# Fitting a helical minibinder to the ISDvu5 transposase

We start with a 63-residue minibinder, two helices joined by a loop, that has no well-defined place on its target, the ISDvu5 transposase of Chthoniobacter flavus. Every structure and binding outcome we discuss is a computed prediction rather than a measurement.

Here is the target: MDAKELFTLALQLTPEWKVSDCQLDQEAHRLTLKLDFVAGSKFCAPGAEHQLLCPVHDTVEKSWRHLNFFQYQTELVARVPRVKTPEGKVVQVEVPWARPGSGFTLMFEAWAMLLCTQMPVLEVGALLGEEDTRLWRLVAHYVEAGAGAAQLDPSAPAADR

And here is the starting binder: NEEFKLIKSMYENSASQLKEIIKKVKKSKNSKFSKKTVEDLLKIFKKILKIFKEYIEEEEEKQ

A model of the two together, with the target as the first chain:
Amino acid sequence: MDAKELFTLALQLTPEWKVSDCQLDQEAHRLTLKLDFVAGSKFCAPGAEHQLLCPVHDTVEKSWRHLNFFQYQTELVARVPRVKTPEGKVVQVEVPWARPGSGFTLMFEAWAMLLCTQMPVLEVGALLGEEDTRLWRLVAHYVEAGAGAAQLDPSAPAADR
Amino acid sequence: NEEFKLIKSMYENSASQLKEIIKKVKKSKNSKFSKKTVEDLLKIFKKILKIFKEYIEEEEEKQ
């Protein structure tokens, strides 16, 4: 098992996704994991009443903040597919590692929530280098929804997130 | 080789962080989160640690 396979497993990706590159910048203390989908994969349009699998129309590049690994800040970068709906709209698919519209991975959110069980949100913000307002919004989202690990598990059904 | 050293260091750091959280959970009262919610969050990180541990063991066996 090489490092790309290790990170693919560690991110708990669904089978259509893989880590395609690992870039370590030792001077900047930054790890970048590049994600790509398996060639020929099909995706559901978000919010579709039918679970119709559509071929990839094009891609857009997106990034998310992930868990810190040791001293390294970690970022995920992916070519996110857009698909054409039967109505002719081109829409971005949902990725298994993040909530729609979030700049954080589900695992980063889970880590932040776990820290919030141990210390004030302001202190968590200082530790993670994040604004306390963003963290309070995150906590409110999961506390209001009655969040469990299933909502933060990338392999869980999207309806439960 | 430096890639393996980084990955091993990441495992060691994550294990240290998990142990610290478990100690704090045993000492603290979590009025915001249920005991089940905290346990479920910990399972996510335990699975990550297991995956890294297995990788490290496999790479060391190749020595």

A script picks the mutations, always in the binder, and we compare each variant with the best design so far.

## Asn13 to Ser, Phe45 to Leu, Glu59 to Asp

We change Asn13 to Ser in helix 1, and Phe45 to Leu and Glu59 to Asp in helix 2. None has reliable starting contacts. The variant is predicted to bind worse. All three side chains shrink, but the placement stays uncertain, so contacts cannot tell us why.

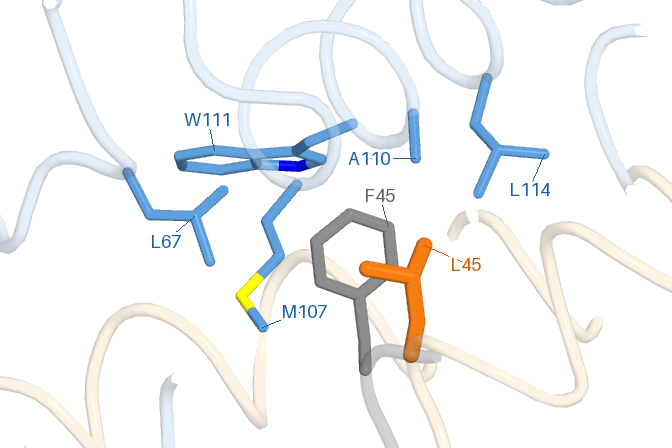
Phe45 to Leu, with the old side chain gray, the new one orange, and target Leu67, Trp111 and Leu114 blue. Only one of the repeated predictions is pictured each time, with dashes for its possible hydrogen bonds; the text follows the consensus of the predictions, so the two can differ.

## Val38 to Arg, Asp40 to Leu, Glu58 to Val

Val38 to Arg, Asp40 to Leu and Glu58 to Val make helix 2 of the unplaced binder more positive. Predicted binding is about the same, and no definite interface emerges.

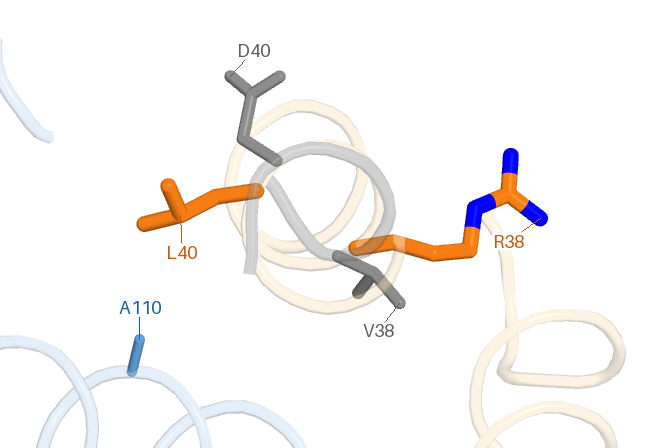
Asp40 to Leu and Val38 to Arg with target Ala110, the old binder overlaid on the new pose.

## Ser9 to Gly, Phe45 to Glu, Ile48 to Met

Still without dependable contacts, we combine Ser9 to Gly in helix 1 with Phase 2's Phe45 to Glu and Ile48 to Met. We get a predicted loss, and the pose remains unresolved. Glycine may loosen the helix, or glutamate may spoil a hydrophobic face.

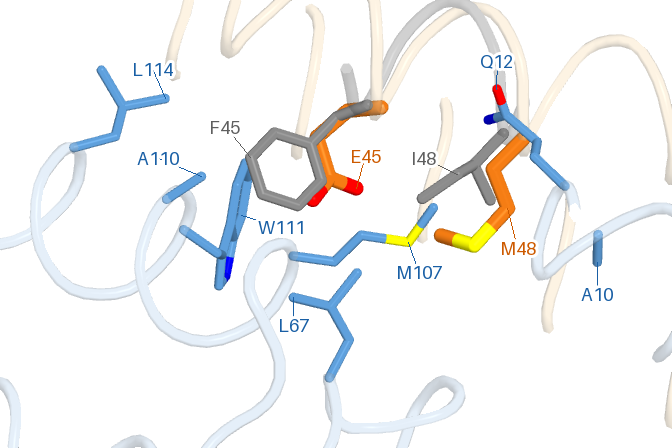
Phe45 to Glu and Ile48 to Met, with target Ala10, Leu67 and Trp111.

## Ser9 to Ile, Phe33 to Ser, Thr37 to Val

Next come Ser9 to Ile in helix 1, Phe33 to Ser in the loop and Thr37 to Val in helix 2, all without known partners. This variant is predicted to bind worse. It has no trustworthy pose either, leaving the cause open.

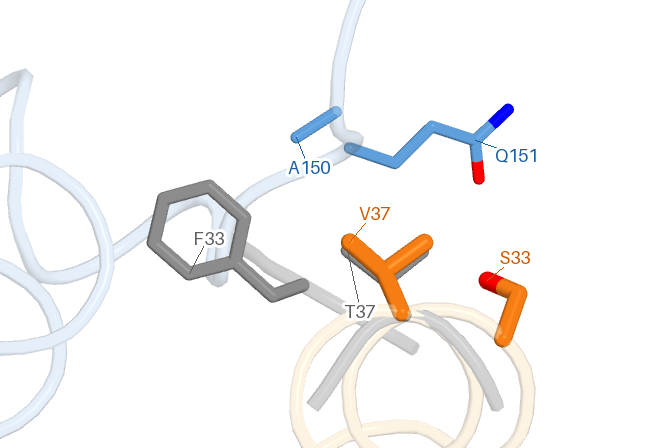
Phe33 to Ser and Thr37 to Val with target Ala150 and Gln151, the old binder overlaid on the new pose.

## Leu18 to Tyr, Ile51 to Val

Again on the unplaced starting design, Leu18 to Tyr adds a ring to helix 1 and Ile51 to Val trims helix 2. The result is a large predicted gain, and we carry both forward.

Now we have a defined interface. Tyr18 lies against target Leu67 and Phe70 and hydrogen-bonds to the backbone of target Asn68, while Val51 meets target Leu9. The ring may anchor the binder on this hydrophobic loop, and valine may allow a closer fit, but we cannot separate their effects.

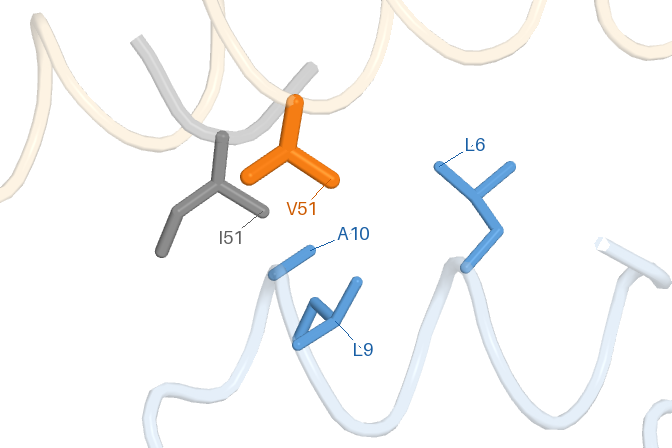
Ile51 to Val, with target Leu6, Leu9 and Ala10.

## Leu6 to His, Val51 to Tyr

Binder Leu6, in helix 1, touches target Leu24 and Gln26, and Val51 touches target Leu9. Changing Leu6 to His and Val51 to Tyr brings a large predicted loss. Those contacts survive, and His6 even adds a hydrogen bond to target Gln26, so they do not explain it. Perhaps histidine is too polar here, or tyrosine too bulky.

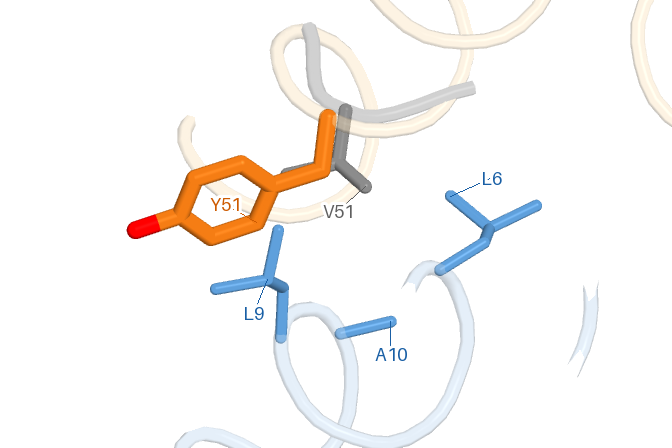
Val51 to Tyr, with target Leu6, Leu9 and Ala10.

## Ser14 to Gly, Tyr18 to Asn, Phe45 to Tyr

Ser14, in helix 1, touches target Phe70 and hydrogen-bonds to target Gln71, on the loop that Tyr18 also holds. Phe45 sits among target Leu67, Ala110, Trp111 and Leu114. With Ser14 to Gly, Tyr18 to Asn and Phe45 to Tyr, predicted binding hardly moves.

Gly14 only grazes the loop, Asn18 keeps target Phe70, and Tyr45 keeps target Trp111. New contacts from binder Val25, Phe33 and Leu41 to the target's Trp111 helix may offset what is lost.

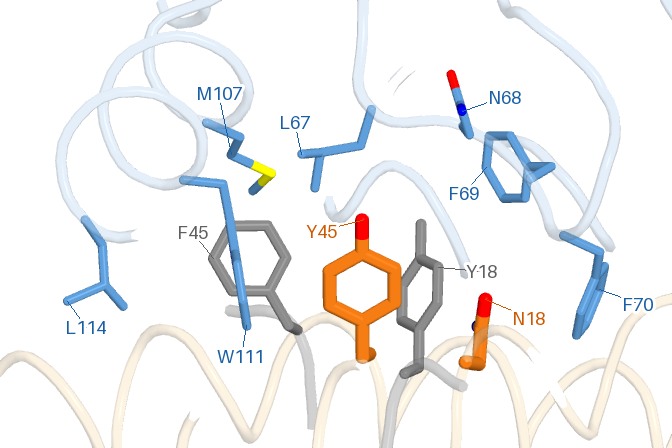
Phe45 to Tyr and Tyr18 to Asn, with target Leu67, Phe70 and Trp111.

## Tyr18 to Phe, Lys24 to Phe, Asp40 to Tyr

Tyr18 holds the target loop, Lys24 in helix 1 brushes target Gln118, and Asp40 touches target Ala149. We change Tyr18 to Phe, Lys24 to Phe and Asp40 to Tyr. The variant is predicted to bind better and becomes the best design so far.

The pose shifts. Phe18 keeps target Phe70 without the hydrogen bond. Phe24 rests on target Trp111, Leu115 and Gln118, and Tyr40 reaches target Met107, Ala110, Leu152 and Pro154. Binder Val25 and Leu41 also gain contact with target Trp111. Covering more of this hydrophobic helix plausibly outweighs the hydrogen bonds lost here and elsewhere.

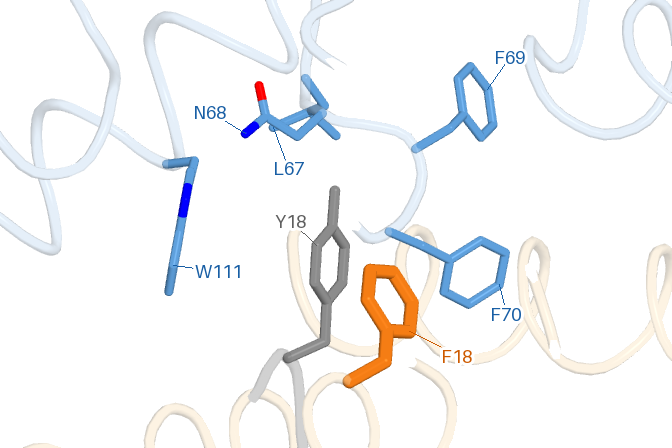
Tyr18 to Phe, with target Leu67, Asn68 and Phe70.

## Val25 to Leu, Ser28 to Val, Tyr40 to Leu

In helix 1, Val25 touches target Trp111 and Leu114, and Ser28 also touches the latter. Tyr40 covers the patch around target Met107. Val25 to Leu, Ser28 to Val and Tyr40 to Leu leave predicted binding essentially unchanged.

Leu25 retains target Trp111, Val28 skims target Gln118, and Leu40 retains only target Pro154. These thinner contacts do not explain the tolerance.

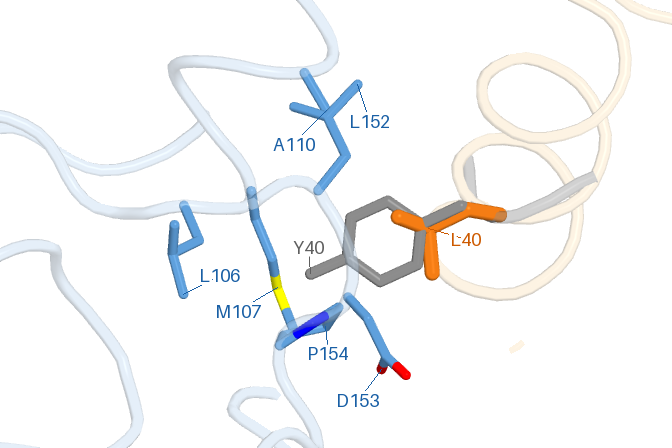
Tyr40 to Leu, with target Met107, Ala110 and Pro154.

## Lys43 to Trp, Leu49 to Ala, Phe52 to Tyr

Along helix 2, Lys43 grazes target Gln12, Leu49 touches target Phe70, and Phe52 nestles among target Leu6, Phe7, Phe69 and Phe70. We change Lys43 to Trp, Leu49 to Ala and Phe52 to Tyr. The predicted loss is large, and the binder no longer settles into place. Burying a hydroxyl in that oily pocket could be costly, though the other mutations may contribute.

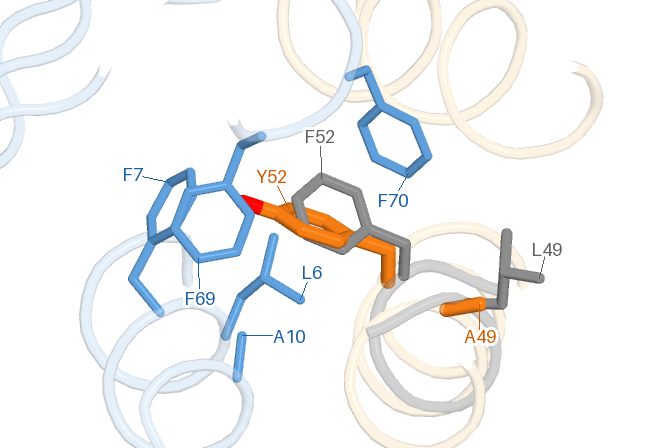
Phe52 to Tyr and Leu49 to Ala, overlaid on the earlier pose with target Phe7, Phe69 and Phe70.

## Ser9 to Gly, Phe33 to Leu, Phe52 to Met

Ser9 just reaches target Gln71, Phe33 leans on target Met113 and Leu152, and Phe52 occupies its pocket. After Ser9 to Gly, Phe33 to Leu and Phe52 to Met, the design is predicted to bind far worse, with no reliable pose. Leucine and methionine are still hydrophobic, so ring shape may matter, or glycine may weaken helix 1.

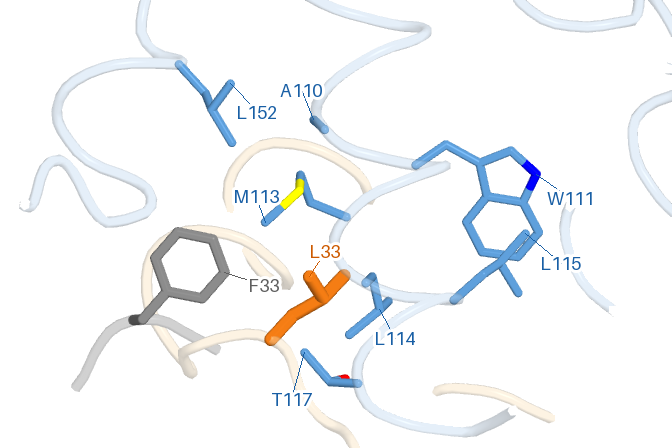
Phe33 to Leu, overlaid on the earlier pose with target Met113, Leu114 and Leu152.

## Glu54 to Gly, Tyr55 to Leu, Glu59 to Gln

Toward the end of helix 2, Tyr55 lies against target Met1, Asp2 and Leu6, while Glu54 and Glu59 brush target Met1. Glu54 to Gly, Tyr55 to Leu and Glu59 to Gln produce a large predicted loss, and the placement becomes uncertain. Losing the ring and adding a flexible glycine could each loosen this end.

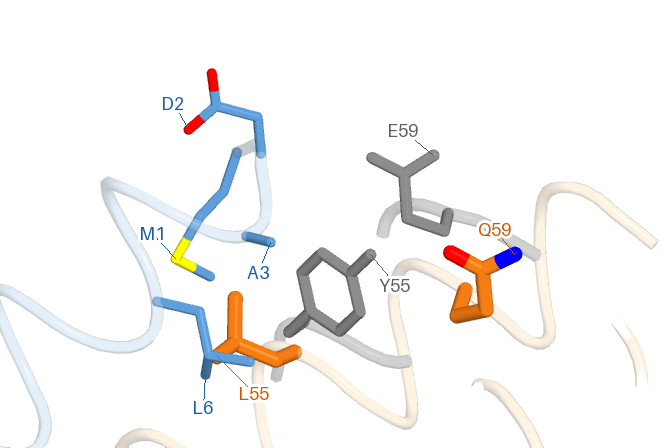
Tyr55 to Leu and Glu59 to Gln, overlaid on the earlier pose with target Met1, Asp2 and Leu6.

## Met10 to Leu, Ile48 to Met

Met10, in helix 1, reaches target Leu24, Phe70 and Tyr72, and Ile48 meets target Phe69 and Phe70. With Met10 to Leu and Ile48 to Met, the variant is predicted to bind far worse.

Leu10 loses target Leu24, suggesting that methionine's reach matters. Met48 keeps its partners, but it also appears in an earlier predicted loss, so we cannot rule it out.

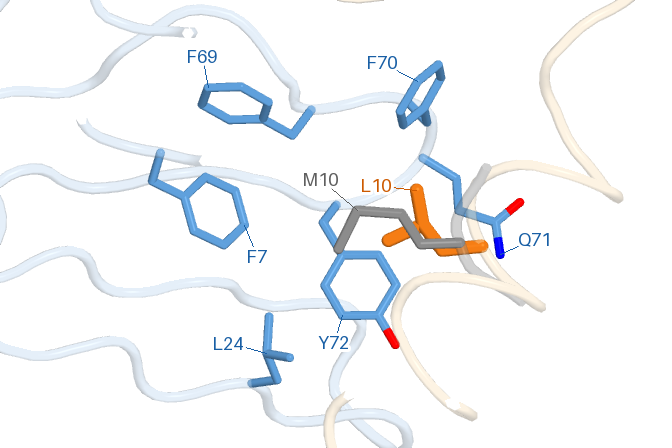
Met10 to Leu, with target Leu24, Phe70 and Tyr72.

## Lys36 to Ser, Leu41 to Tyr

In helix 2, Lys36 has no lasting partner, while Leu41 sits against target Ala110, Trp111 and Leu114. We change Lys36 to Ser and Leu41 to Tyr, and a large predicted loss follows.

Tyr41 gives up target Leu114 but adds target Leu67 and Met107, hydrogen-bonding to the latter's backbone. Extra contacts need not mean a better fit: the ring may be too large for this spot.

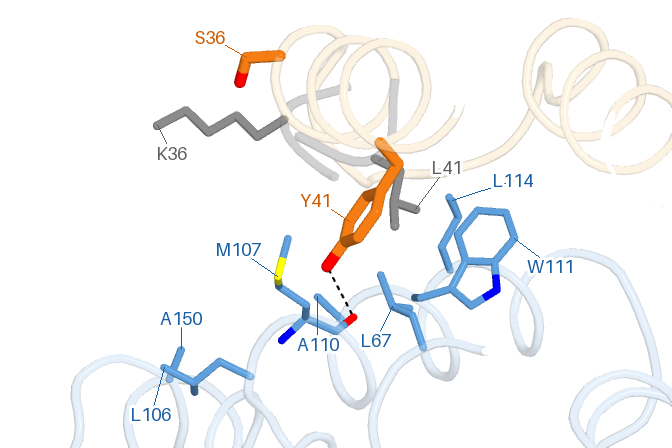
Leu41 to Tyr and Lys36 to Ser, with target Met107, Trp111 and Leu114.

## Phe18 to Ile, Val25 to Ala, Phe33 to Tyr

Phe18 touches target Phe70, Val25 target Trp111 and Leu114, and Phe33 target Met113 and Leu152. Phe18 to Ile, Val25 to Ala and Phe33 to Tyr give a predicted loss. Ile18 and Ala25 make no persistent contact, and Tyr33 only skims target Leu152. Poorer packing across these sites is the likely cause.

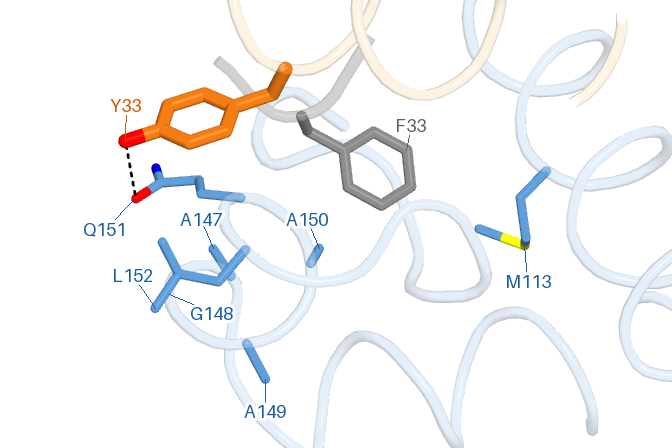
Phe33 to Tyr, with target Met113 and Leu152.

## Phe33 to Ile, Phe45 to Asn, Phe52 to Ile

Phe33 sits by target Met113, Phe45 bridges target Leu67 and Trp111, and Phe52 fills the aromatic pocket. With Phe33 to Ile, Phe45 to Asn and Phe52 to Ile, the binder is predicted to bind far worse. We lose any clear pose, probably because several hydrophobic anchors change at once.

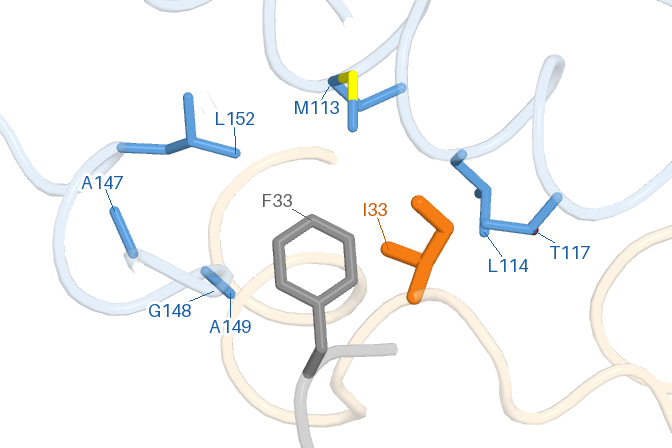
Phe33 to Ile, overlaid on the earlier pose with target Met113, Leu114 and Thr117.

## Asn13 to Glu, Ser14 to Gly, Leu49 to Ile

Asn13 grazes target Gln71, Ser14 hydrogen-bonds to it, and both Ser14 and Leu49 touch target Phe70. We change Asn13 to Glu, Ser14 to Gly and Leu49 to Ile. This is a predicted gain, and we keep all three.

Glu13 now supplies the hydrogen bond to target Gln71. Gly14 and Ile49 make only glancing contact, while binder Phe18 gains target Phe69. Glutamate's reach or a closer fit around the target loop may help, but no mutation is isolated.

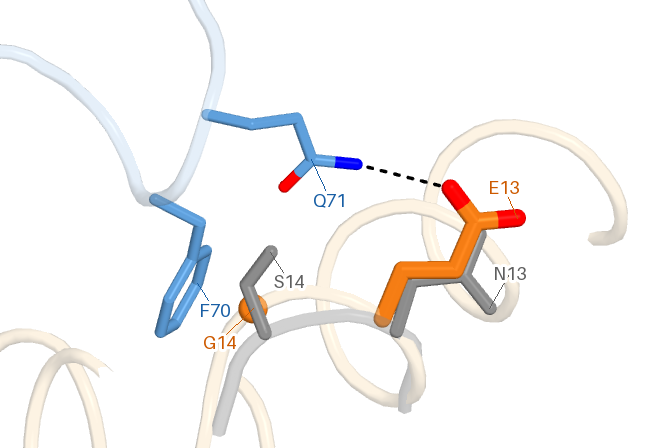
Ser14 to Gly and Asn13 to Glu, with target Phe70 and Gln71.

## What this target wants from a binder

That variant is our best overall, predicted to bind far better than the start and with a confidently modelled interface. It carries Glu13, Gly14, Phe18, Phe24, Tyr40, Ile49 and Val51.

Its sequence is: NEEFKLIKSMYEEGASQFKEIIKFVKKSKNSKFSKKTVEYLLKIFKKIIKVFKEYIEEEEEKQ

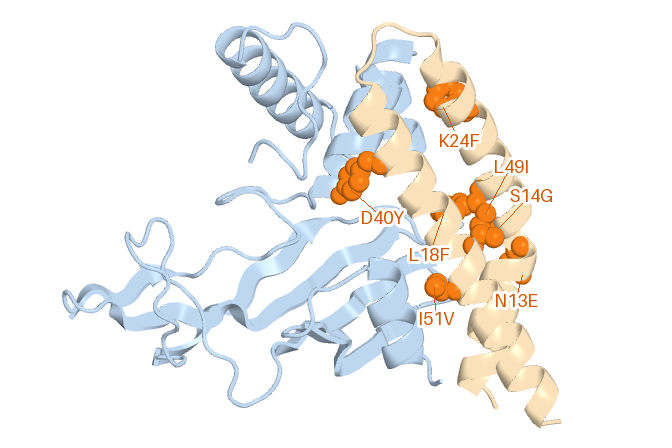
The final complex, with the target pale blue, the binder pale orange and side chains that differ from the start as orange spheres.

The predictions favor a broad, closely fitted hydrophobic face. Around the target's Phe70 loop and N-terminal helix, they favor rings at binder positions 18, 52 and 55, a long Met10, a branched Ile48 and a small Val51, with a hydrogen-bond partner for target Gln71. Along the target's Trp111 helix, they favor the binder's aromatic Phe24, Phe33 and Phe45 beside aliphatic Val25 and Leu41. Position 40 appears to accept tyrosine or leucine.

Because the mutations come in groups, our cautions are inferences. The predictions argue against replacing binder Phe33 or Phe52, removing the ring at 45 or 55, shortening Met10, or putting tyrosine at 41 or 51. Throughout, they tend to favor a snug nonpolar fit over an extra hydrogen bond.